The target was RelE from Alphaproteobacteria, the toxin of a bacterial toxin-antitoxin pair. The site was a mostly helical surface mixing hydrophobic and charged side chains, and the binder was a nanobody. All structures and binding effects described here were computed, not measured.

Target sequence, possibly a single domain: MQIVSKKTLVAFWTRHPQAKGPLTAWYLAVDKVEWKTSADIKNQFGANVDFVSDNRAIFDIAGNKYRVIVHVSYTYKRVLIKFVGTHAEYAR

Starting nanobody: QLQLVESGGGLVQAGGSLRLSCTASGSYDVIGWFRQGPGKEREFVAVIFADGGSTYYVDSVKGRFTISRDNAKNTLYLQMNSLKSEDTAVYYCAATGSGTTYSSYWGKGTRVTVSS

Backbone model:
């Protein structure tokens, strides 16, 4: 998948250096694959992904420490990062 | 442009040890290991950062696997100890390039088989 707004990851782990490893692992996993449907995402991430309206997916990273929210375009094979934060920041 | 070449895969008995190597042809920001077991999706194993040698591991390998590098050889290592049958996989070296583009690079993989 082509990942858009990668600067959002960089900005977040600049403030939270401990997140760089887990988020880089997530980035590499997503960059390598092409998703045809949400089922492909669920197969890859299991319980660590939830789906919401408007083709959005919510990823739990590093044992629920961080959240990444994306919009997925299956037609264009593109992932737009909408939010990166701690679990507490997301709950707000 | 960044080329990654893995080596050191093979057959090993459960409880045994194996060291994987990955030689990089250039600079990177983060480099590490992924693996794909039979009938499974590719999963994260470990990464090491170029800037300070900080490391991050998946929980299932903590205390058993050690990621390290030799800067003079531009070579990444994965020392795998106390190997289990569930560690059987093709192991891939992967890296993010330096800069803001975050290009990803992957090796061809090296096969590790852990016999019980």
């Amino acid at each position: 998948m082509q990942i858009v707004s990668k600067k959002t990851l960089v900005a977040f782990w600049t403030r939270h250096p401990q997140a760089k490893g887990p988020l880089t692992a997530w980035y590499l996993a997503v960059d390598k694959v092409e998703w045809k449907t949400s089922a492909d995402i669920k197969n890859q991430f299991g319980a660590n992904v939830d789906f919401v309206s408007d083709n959005r997916a919510i990823f739990d990273i590093a044992g629920n420490k961080y959240r990444v929210i994306v919009h997925v375009s299956y037609t264009y094979k593109r992932v737009l990062i909408k939010f990166v934060g701690t679990h507490a920041e997301y709950a707000r | 442009q960044l080329q990654l070449v893995e080596s050191g895969g093979g057959l090993v008995q459960a409880g045994g040890s194996l060291r994987l190597s990955c030689t990089a042809s250039g600079s990177y920001d983060v480099i590490g290991w992924f693996r794909q077991g039979p009938g499974k999706e590719r999963e994260f194993v470990a990464v090491i950062f170029a800037d300070g040698g900080s490391t991050y591991y998946v929980d299932s390998v903590k205390g058993r696997f050690t990621i390290s590098r030799d800067n003079a050889k531009n070579t990444l290592y994965l020392q795998m100890n106390s190997l289990k049958s569930e560690d059987t996989a093709v192991y891939y070296c992967a890296a993010t390039g330096s800069g803001t583009t975050y290009s990803s690079y992957w090796g061809k993989g090296t096969r590790v088989t852990v016999s019980s």

Numbering runs sequentially along each chain, not by an antibody scheme. Each trial edited the best nanobody so far, called the parent.

## Trial 1: positions 51, 98, 100 and 104

The edits were aspartate 51 to glutamate, serine 98 to alanine, threonine 100 to arginine and serine 104 to valine. Asp51 had formed a salt bridge with target Lys20 and Ser104 a hydrogen bond with target Asp31, while the others had no steady partner. Predicted binding was much weaker. No reliable pose emerged, and no single edit could be blamed.

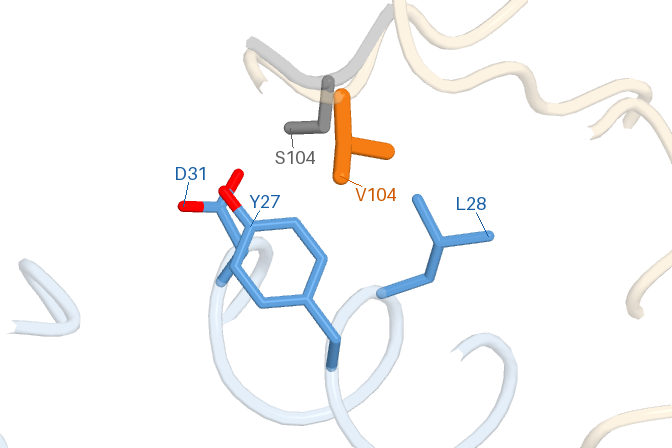
Serine 104 to valine is overlaid on the parent's pose, with the old side chain gray, the new one orange and target Tyr27, Leu28 and Asp31 blue. Here and below, any dashes link polar atoms that lie close in one sampled model; some don't hold up in repeat predictions, and the text doesn't count them.

## Trial 2: position 30

Changing valine 30 to tryptophan enlarged a side chain resting on target Thr24. This made predicted binding much weaker. The nanobody could not be placed with confidence, perhaps because the indole needed more room than was available.

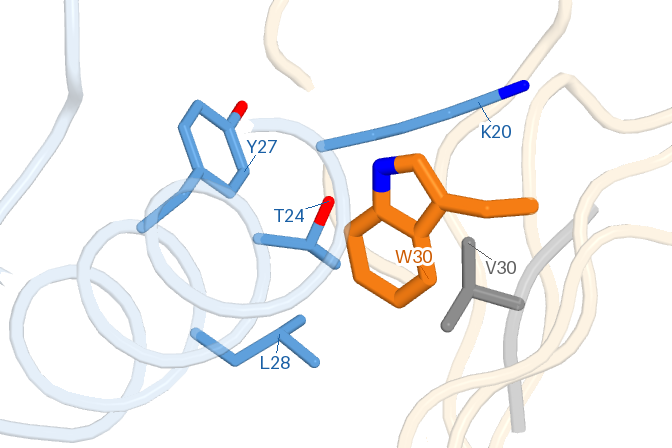
Valine 30 to tryptophan is shown with target Lys20, Thr24, Tyr27 and Leu28.

## Trial 3: positions 29, 49, 56 and 95

This trial combined aspartate 29 to serine, phenylalanine 49 to arginine, tyrosine 56 to methionine and alanine 95 to glycine. Asp29 had formed a salt bridge with target Lys20. Phe49 had covered target Lys20 and Gly21, Tyr56 had met target Gly21 and Pro22, and Ala95 had grazed target Leu28. Predicted binding came out weaker, with an uncertain pose. Removing an acid and adding a base near the same lysine may have caused repulsion.

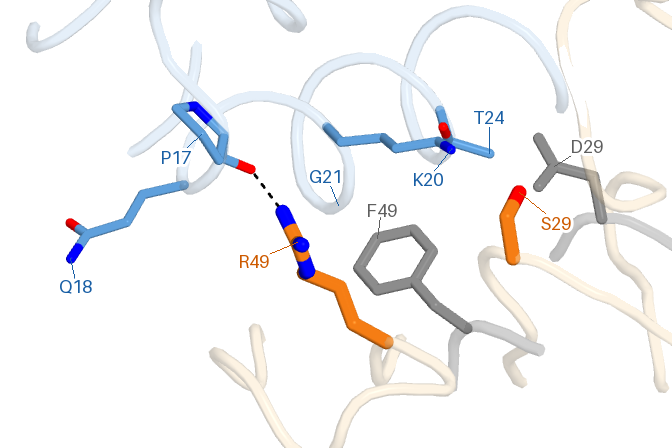
Phenylalanine 49 to arginine and aspartate 29 to serine appear with target Lys20, Gly21 and Thr24.

## Trial 4: position 29

Aspartate 29 to glutamine replaced an acid paired with target Lys20. Predicted binding was weaker, and no dependable pose was found. An amide can hydrogen-bond to lysine but lacks the attracting charge, which may have mattered.

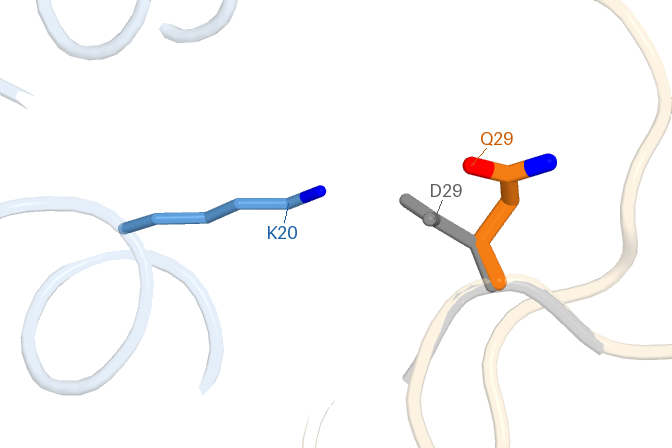
Aspartate 29 to glutamine is overlaid on the parent's pose beside target Lys20.

## Trial 5: positions 29, 96, 101 and 102

The edits were aspartate 29 to threonine, threonine 96 to valine, threonine 101 to isoleucine and tyrosine 102 to arginine. Asp29 had paired with target Lys20, and Thr96 had touched target Tyr27 and Leu28. Thr101 and Tyr102 had made backbone hydrogen bonds to target Lys6 and Tyr27, respectively, and Tyr102 had also lain against target Lys6, Val10 and Trp13. The result was weaker predicted binding, without a trustworthy pose. Arginine plausibly fitted poorly beside target Lys6, though that edit was not isolated.

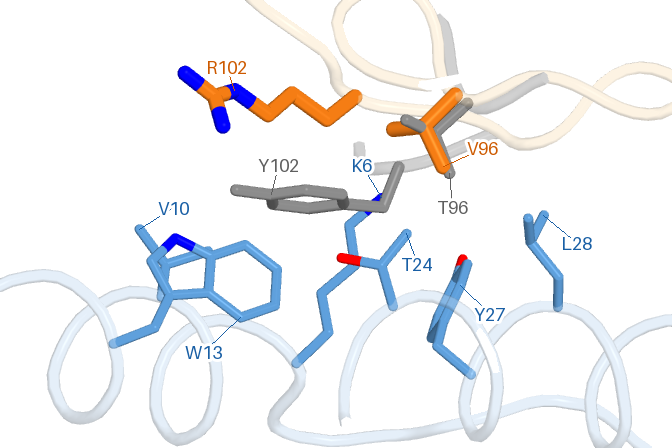
Tyrosine 102 to arginine and threonine 96 to valine appear with target Lys6, Val10, Trp13 and Tyr27.

## Trial 6: positions 51, 56, 94 and 102

Aspartate 51 to tryptophan came with tyrosine 56 to threonine, alanine 94 to phenylalanine and tyrosine 102 to tryptophan. In order, the old residues had met the target at Lys20, at Gly21 and Pro22, lightly at Leu28, and across the patch around Trp13. Predicted binding became much weaker, and the pose was unresolved. Three larger aromatics might have crowded the interface or the nanobody itself.

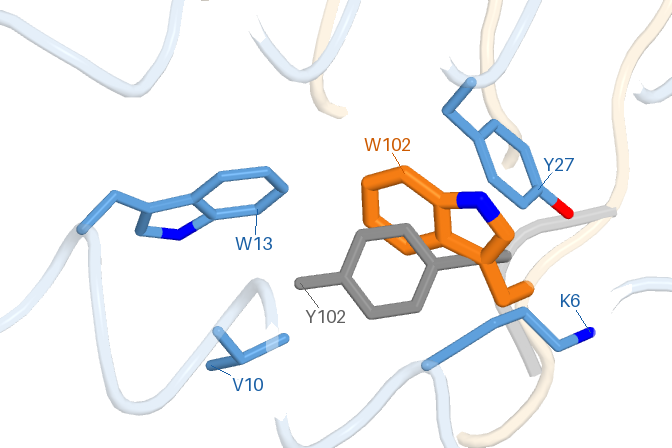
Tyrosine 102 to tryptophan is overlaid on the parent's pose near target Lys6, Val10, Trp13 and Tyr27.

## Trial 7: positions 30, 96, 102 and 104

This trial changed valine 30 to glutamine, threonine 96 to glutamine, tyrosine 102 to tryptophan and serine 104 to lysine. Their target partners had included Thr24, Leu28, Trp13 and Asp31, respectively. Binding was predicted to be much weaker. No convincing pose formed, possibly because long polar side chains replaced compact ones.

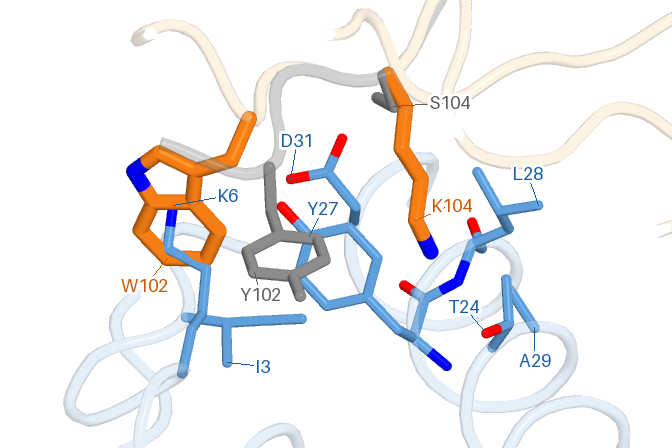
Tyrosine 102 to tryptophan and serine 104 to lysine are overlaid on the parent's pose near target Lys6, Tyr27 and Asp31.

## Trial 8: position 98

Serine 98 to tyrosine altered a CDR3 loop residue that had no consistent target contact. Predicted binding was stronger, and this variant became the parent. Tyr98 found no steady partner either, but binder Tyr102 gained a hydrogen bond to target Thr24 and stopped touching target Val10. The benefit was probably indirect, perhaps through the shape of the loop.

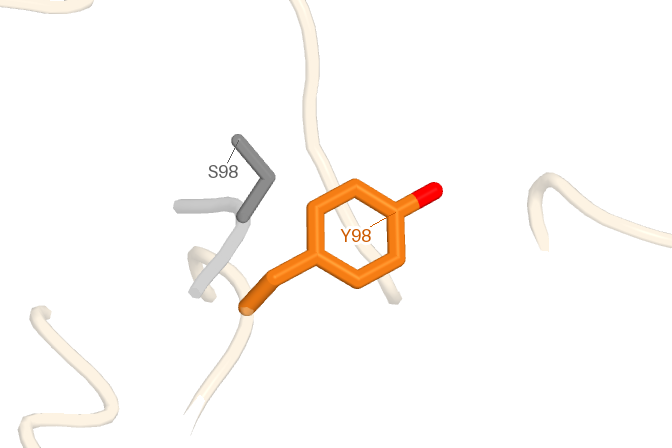
Serine 98 to tyrosine is shown with no target residue near enough to draw.

## Trial 9: position 104

Serine 104 to arginine replaced the residue hydrogen-bonded to target Asp31. Much weaker predicted binding followed, with no reliable placement. Although arginine could in principle pair with that acid, its size apparently outweighed any attraction.

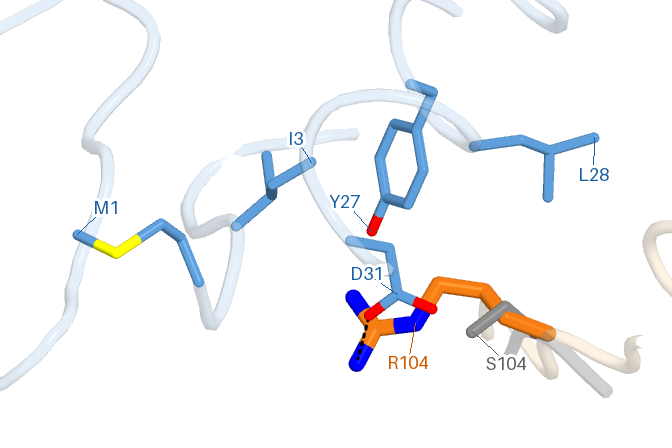
Serine 104 to arginine appears with target Met1, Ile3, Tyr27, Leu28 and Asp31.

## Trial 10: positions 29, 102, 103 and 104

The edits were aspartate 29 to tyrosine, tyrosine 102 to glutamine, serine 103 to valine and serine 104 to leucine. Asp29 had engaged target Lys20, Ser104 target Asp31, and Tyr102 target Lys6, Trp13, Thr24 and Tyr27. Ser103 had no regular partner. Predicted binding was much weaker and the pose uncertain. Giving up polar pairings together with the ring at 102 was a plausible cause.

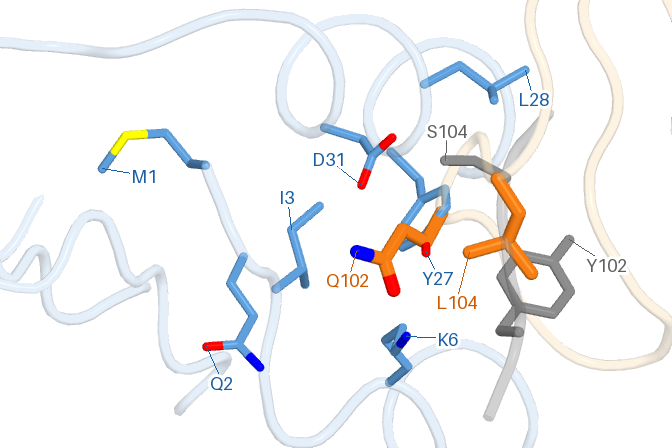
Tyrosine 102 to glutamine and serine 104 to leucine are overlaid on the parent's pose near target Lys6, Tyr27 and Asp31.

## Trial 11: position 97

Glycine 97 to aspartate added a side chain at a position without lasting target contact. Predicted binding turned out weaker. Asp97 remained unengaged, while binder Asp51 paired with target Lys20 and binder Tyr98 touched target Trp13 and hydrogen-bonded to target Thr24. However, the binder lost its Asp29 salt bridge, Ala94 packing and Thr101 backbone hydrogen bond. Glycine may have allowed a more favorable loop shape.

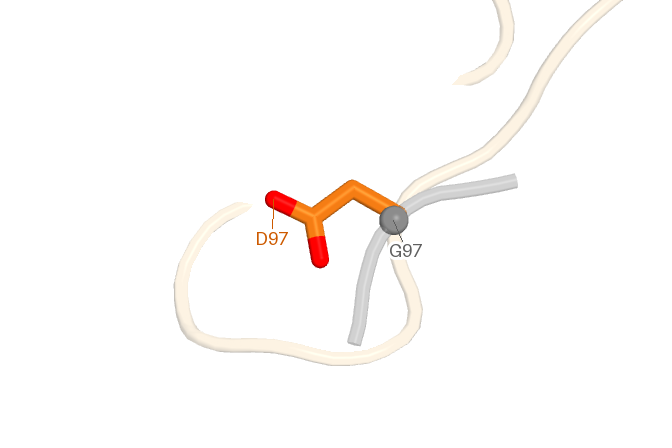
Glycine 97 to aspartate is shown with no target residue close enough to include.

## Trial 12: position 29

Aspartate 29 to alanine removed a carboxylate paired with target Lys20. This left predicted binding much weaker, with no credible pose. A methyl group offers lysine neither charge nor hydrogen bonding, which may explain why it cost more than glutamine had in the earlier parent.

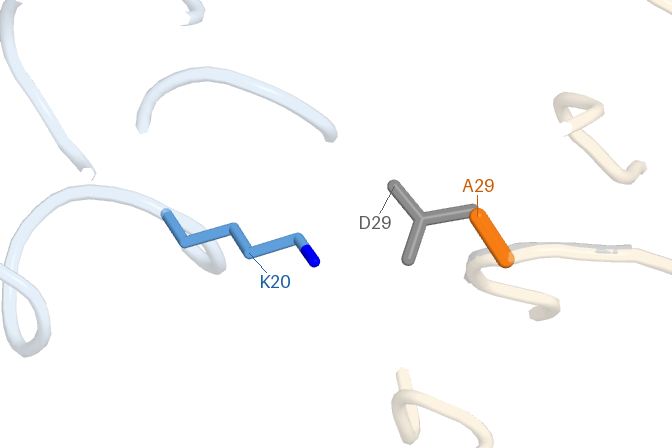
Aspartate 29 to alanine is overlaid on the parent's pose beside target Lys20.

## Trial 13: position 96

Threonine 96 to leucine changed a residue lying against target Tyr27 and Leu28. Predicted binding was essentially unchanged, so the parent stayed. Leu96 kept only target Tyr27. Binder Asp51 paired with target Lys20 and binder Ser104 pressed against target Asp31, but binder Phe34, Ala94 and Tyr102 lost target Ala25, Leu28 and Trp13, respectively. Gains and losses seemingly cancelled.

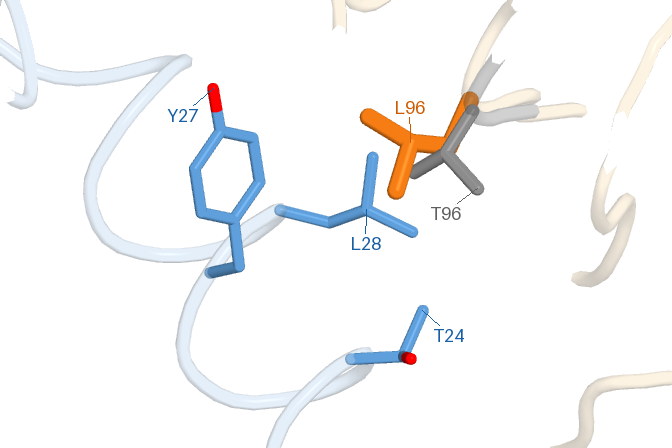
Threonine 96 to leucine appears with target Thr24, Tyr27 and Leu28.

## Trial 14: position 29

Aspartate 29 to glutamate lengthened the acid facing target Lys20. The prediction was for weaker binding. Glu29 paired with target Lys6 instead, and binder Phe34, Ala94 and Thr101 lost their contacts with target Ala25, Leu28 and Lys6, respectively. Reach therefore seemed to matter as well as charge.

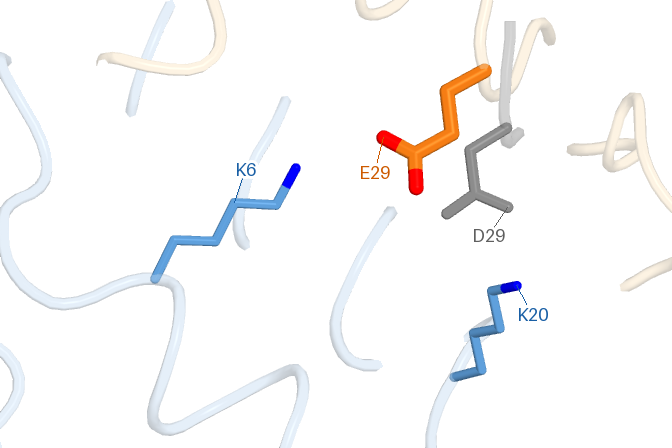
Aspartate 29 to glutamate is shown with target Lys6 and Lys20.

## Trial 15: position 30

Valine 30 to arginine put a long, charged side chain where valine had touched target Thr24. Predicted binding was much weaker, and the placement was unreliable. Nearby target Lys20 may have repelled it, but excess size would explain the tryptophan result too.

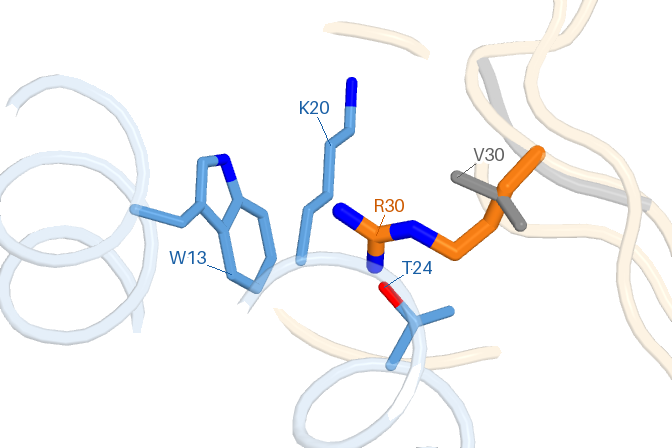
Valine 30 to arginine is overlaid on the parent's pose near target Trp13, Lys20 and Thr24.

## Trial 16: positions 56, 96, 102 and 104

This trial joined tyrosine 56 to methionine, threonine 96 to aspartate, tyrosine 102 to leucine and serine 104 to lysine. Their target partners had included Pro22, Leu28, Trp13 and Asp31, respectively. Together they gave much weaker predicted binding and no clear pose. An acid against a hydrophobic surface, lost aromatic rings or a long residue at 104 could each have contributed.

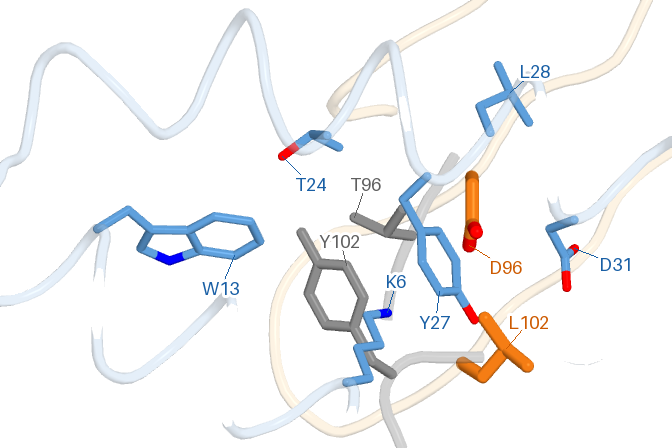
Tyrosine 102 to leucine and threonine 96 to aspartate appear with target Lys6, Trp13, Tyr27 and Leu28.

## Trial 17: positions 96, 99, 100 and 102

The edits were threonine 96 to leucine, glycine 99 to serine, threonine 100 to proline and tyrosine 102 to tryptophan. Thr96 had touched target Tyr27 and Leu28, Gly99 had no steady partner, and Thr100 had brushed target Lys6 and Lys7. Tyr102 had engaged target Lys6, Trp13, Thr24 and Tyr27. Predicted binding grew stronger, and all four edits were carried forward.

Trp102 lay against target Lys6, Val10 and Tyr27, keeping the backbone hydrogen bond. Leu96 met target Tyr27, Pro100 skimmed target Lys6, and Ser99 stayed unengaged. Binder Phe49 and Ser104 gained packing with target Thr24 and Asp31, respectively, while the binder lost its Asp29 salt bridge and packing from Arg42 and Ala94. Serine and proline may have stiffened the loop carrying the larger ring, but no edit could be credited individually, and leucine alone had been neutral.

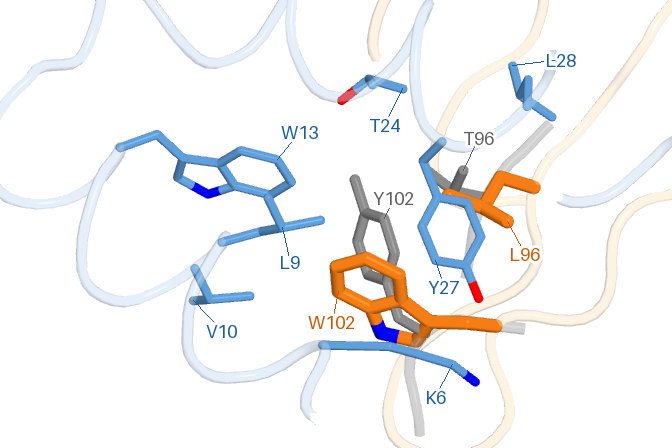
Tyrosine 102 to tryptophan and threonine 96 to leucine appear with target Lys6, Val10, Trp13 and Tyr27.

## Trial 18: position 49

Phenylalanine 49 to glutamine replaced a ring covering target Lys20, Gly21 and Thr24. Binding was predicted to be stronger, and the edit was kept. Gln49 touched only target Lys20, whose salt bridge with binder Asp29 returned. Binder Val47 reached target Gly21, binder Tyr56 traded that glycine for target Ala62, and binder Ser104 lost its packing against target Asp31. A slimmer, neutral polar side chain may have let the lysine pair more easily.

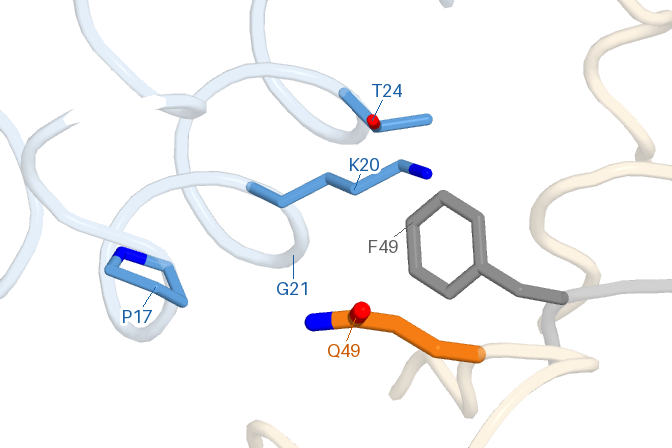
Phenylalanine 49 to glutamine is shown with target Pro17, Lys20, Gly21 and Thr24.

## The resulting design and the target's preferences

The best design came from trial 18 and carried the new residues Gln49, Leu96, Tyr98, Ser99, Pro100 and Trp102. Its predicted binding was much stronger than the starting nanobody's, although confidence in the modelled interface was only moderate.

Final nanobody: QLQLVESGGGLVQAGGSLRLSCTASGSYDVIGWFRQGPGKEREFVAVIQADGGSTYYVDSVKGRFTISRDNAKNTLYLQMNSLKSEDTAVYYCAALGYSPTWSSYWGKGTRVTVSS

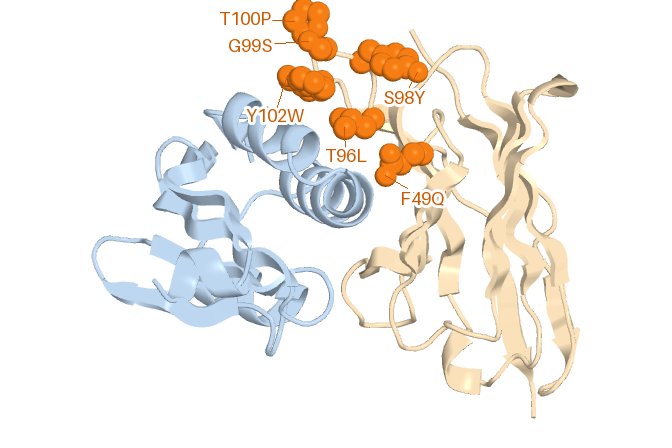
The whole final complex shows the target in pale blue, the binder in pale orange and the changed side chains as orange spheres.

The final model rested on a hydrophobic center, where binder Phe34, Phe44 and Trp106, none of them edited, together covered target Ala25, Leu28 and Ala29. Binder Val47 and Tyr56 extended that surface to target Gly21, Pro22 and Ala62.

Around this center, the predictions favored aspartate at binder position 29 for target Lys20, with glutamine nearby at 49. They favored compact valine at 30 against target Thr24 and small, polar serine at 104 for target Asp31. Threonine or leucine served at 96 against target Tyr27. Position 102 appeared to suit an aromatic near target Lys6 and Val10, though tryptophan was favored only alongside particular loop edits. Tyrosine at 98 helped without steady contact.

The predictions argued against bulky side chains at 30 or 104, a neutral or longer residue at 29, and aspartate at 97. Even a complementary charge seemed to help only when the side chain's length suited the space.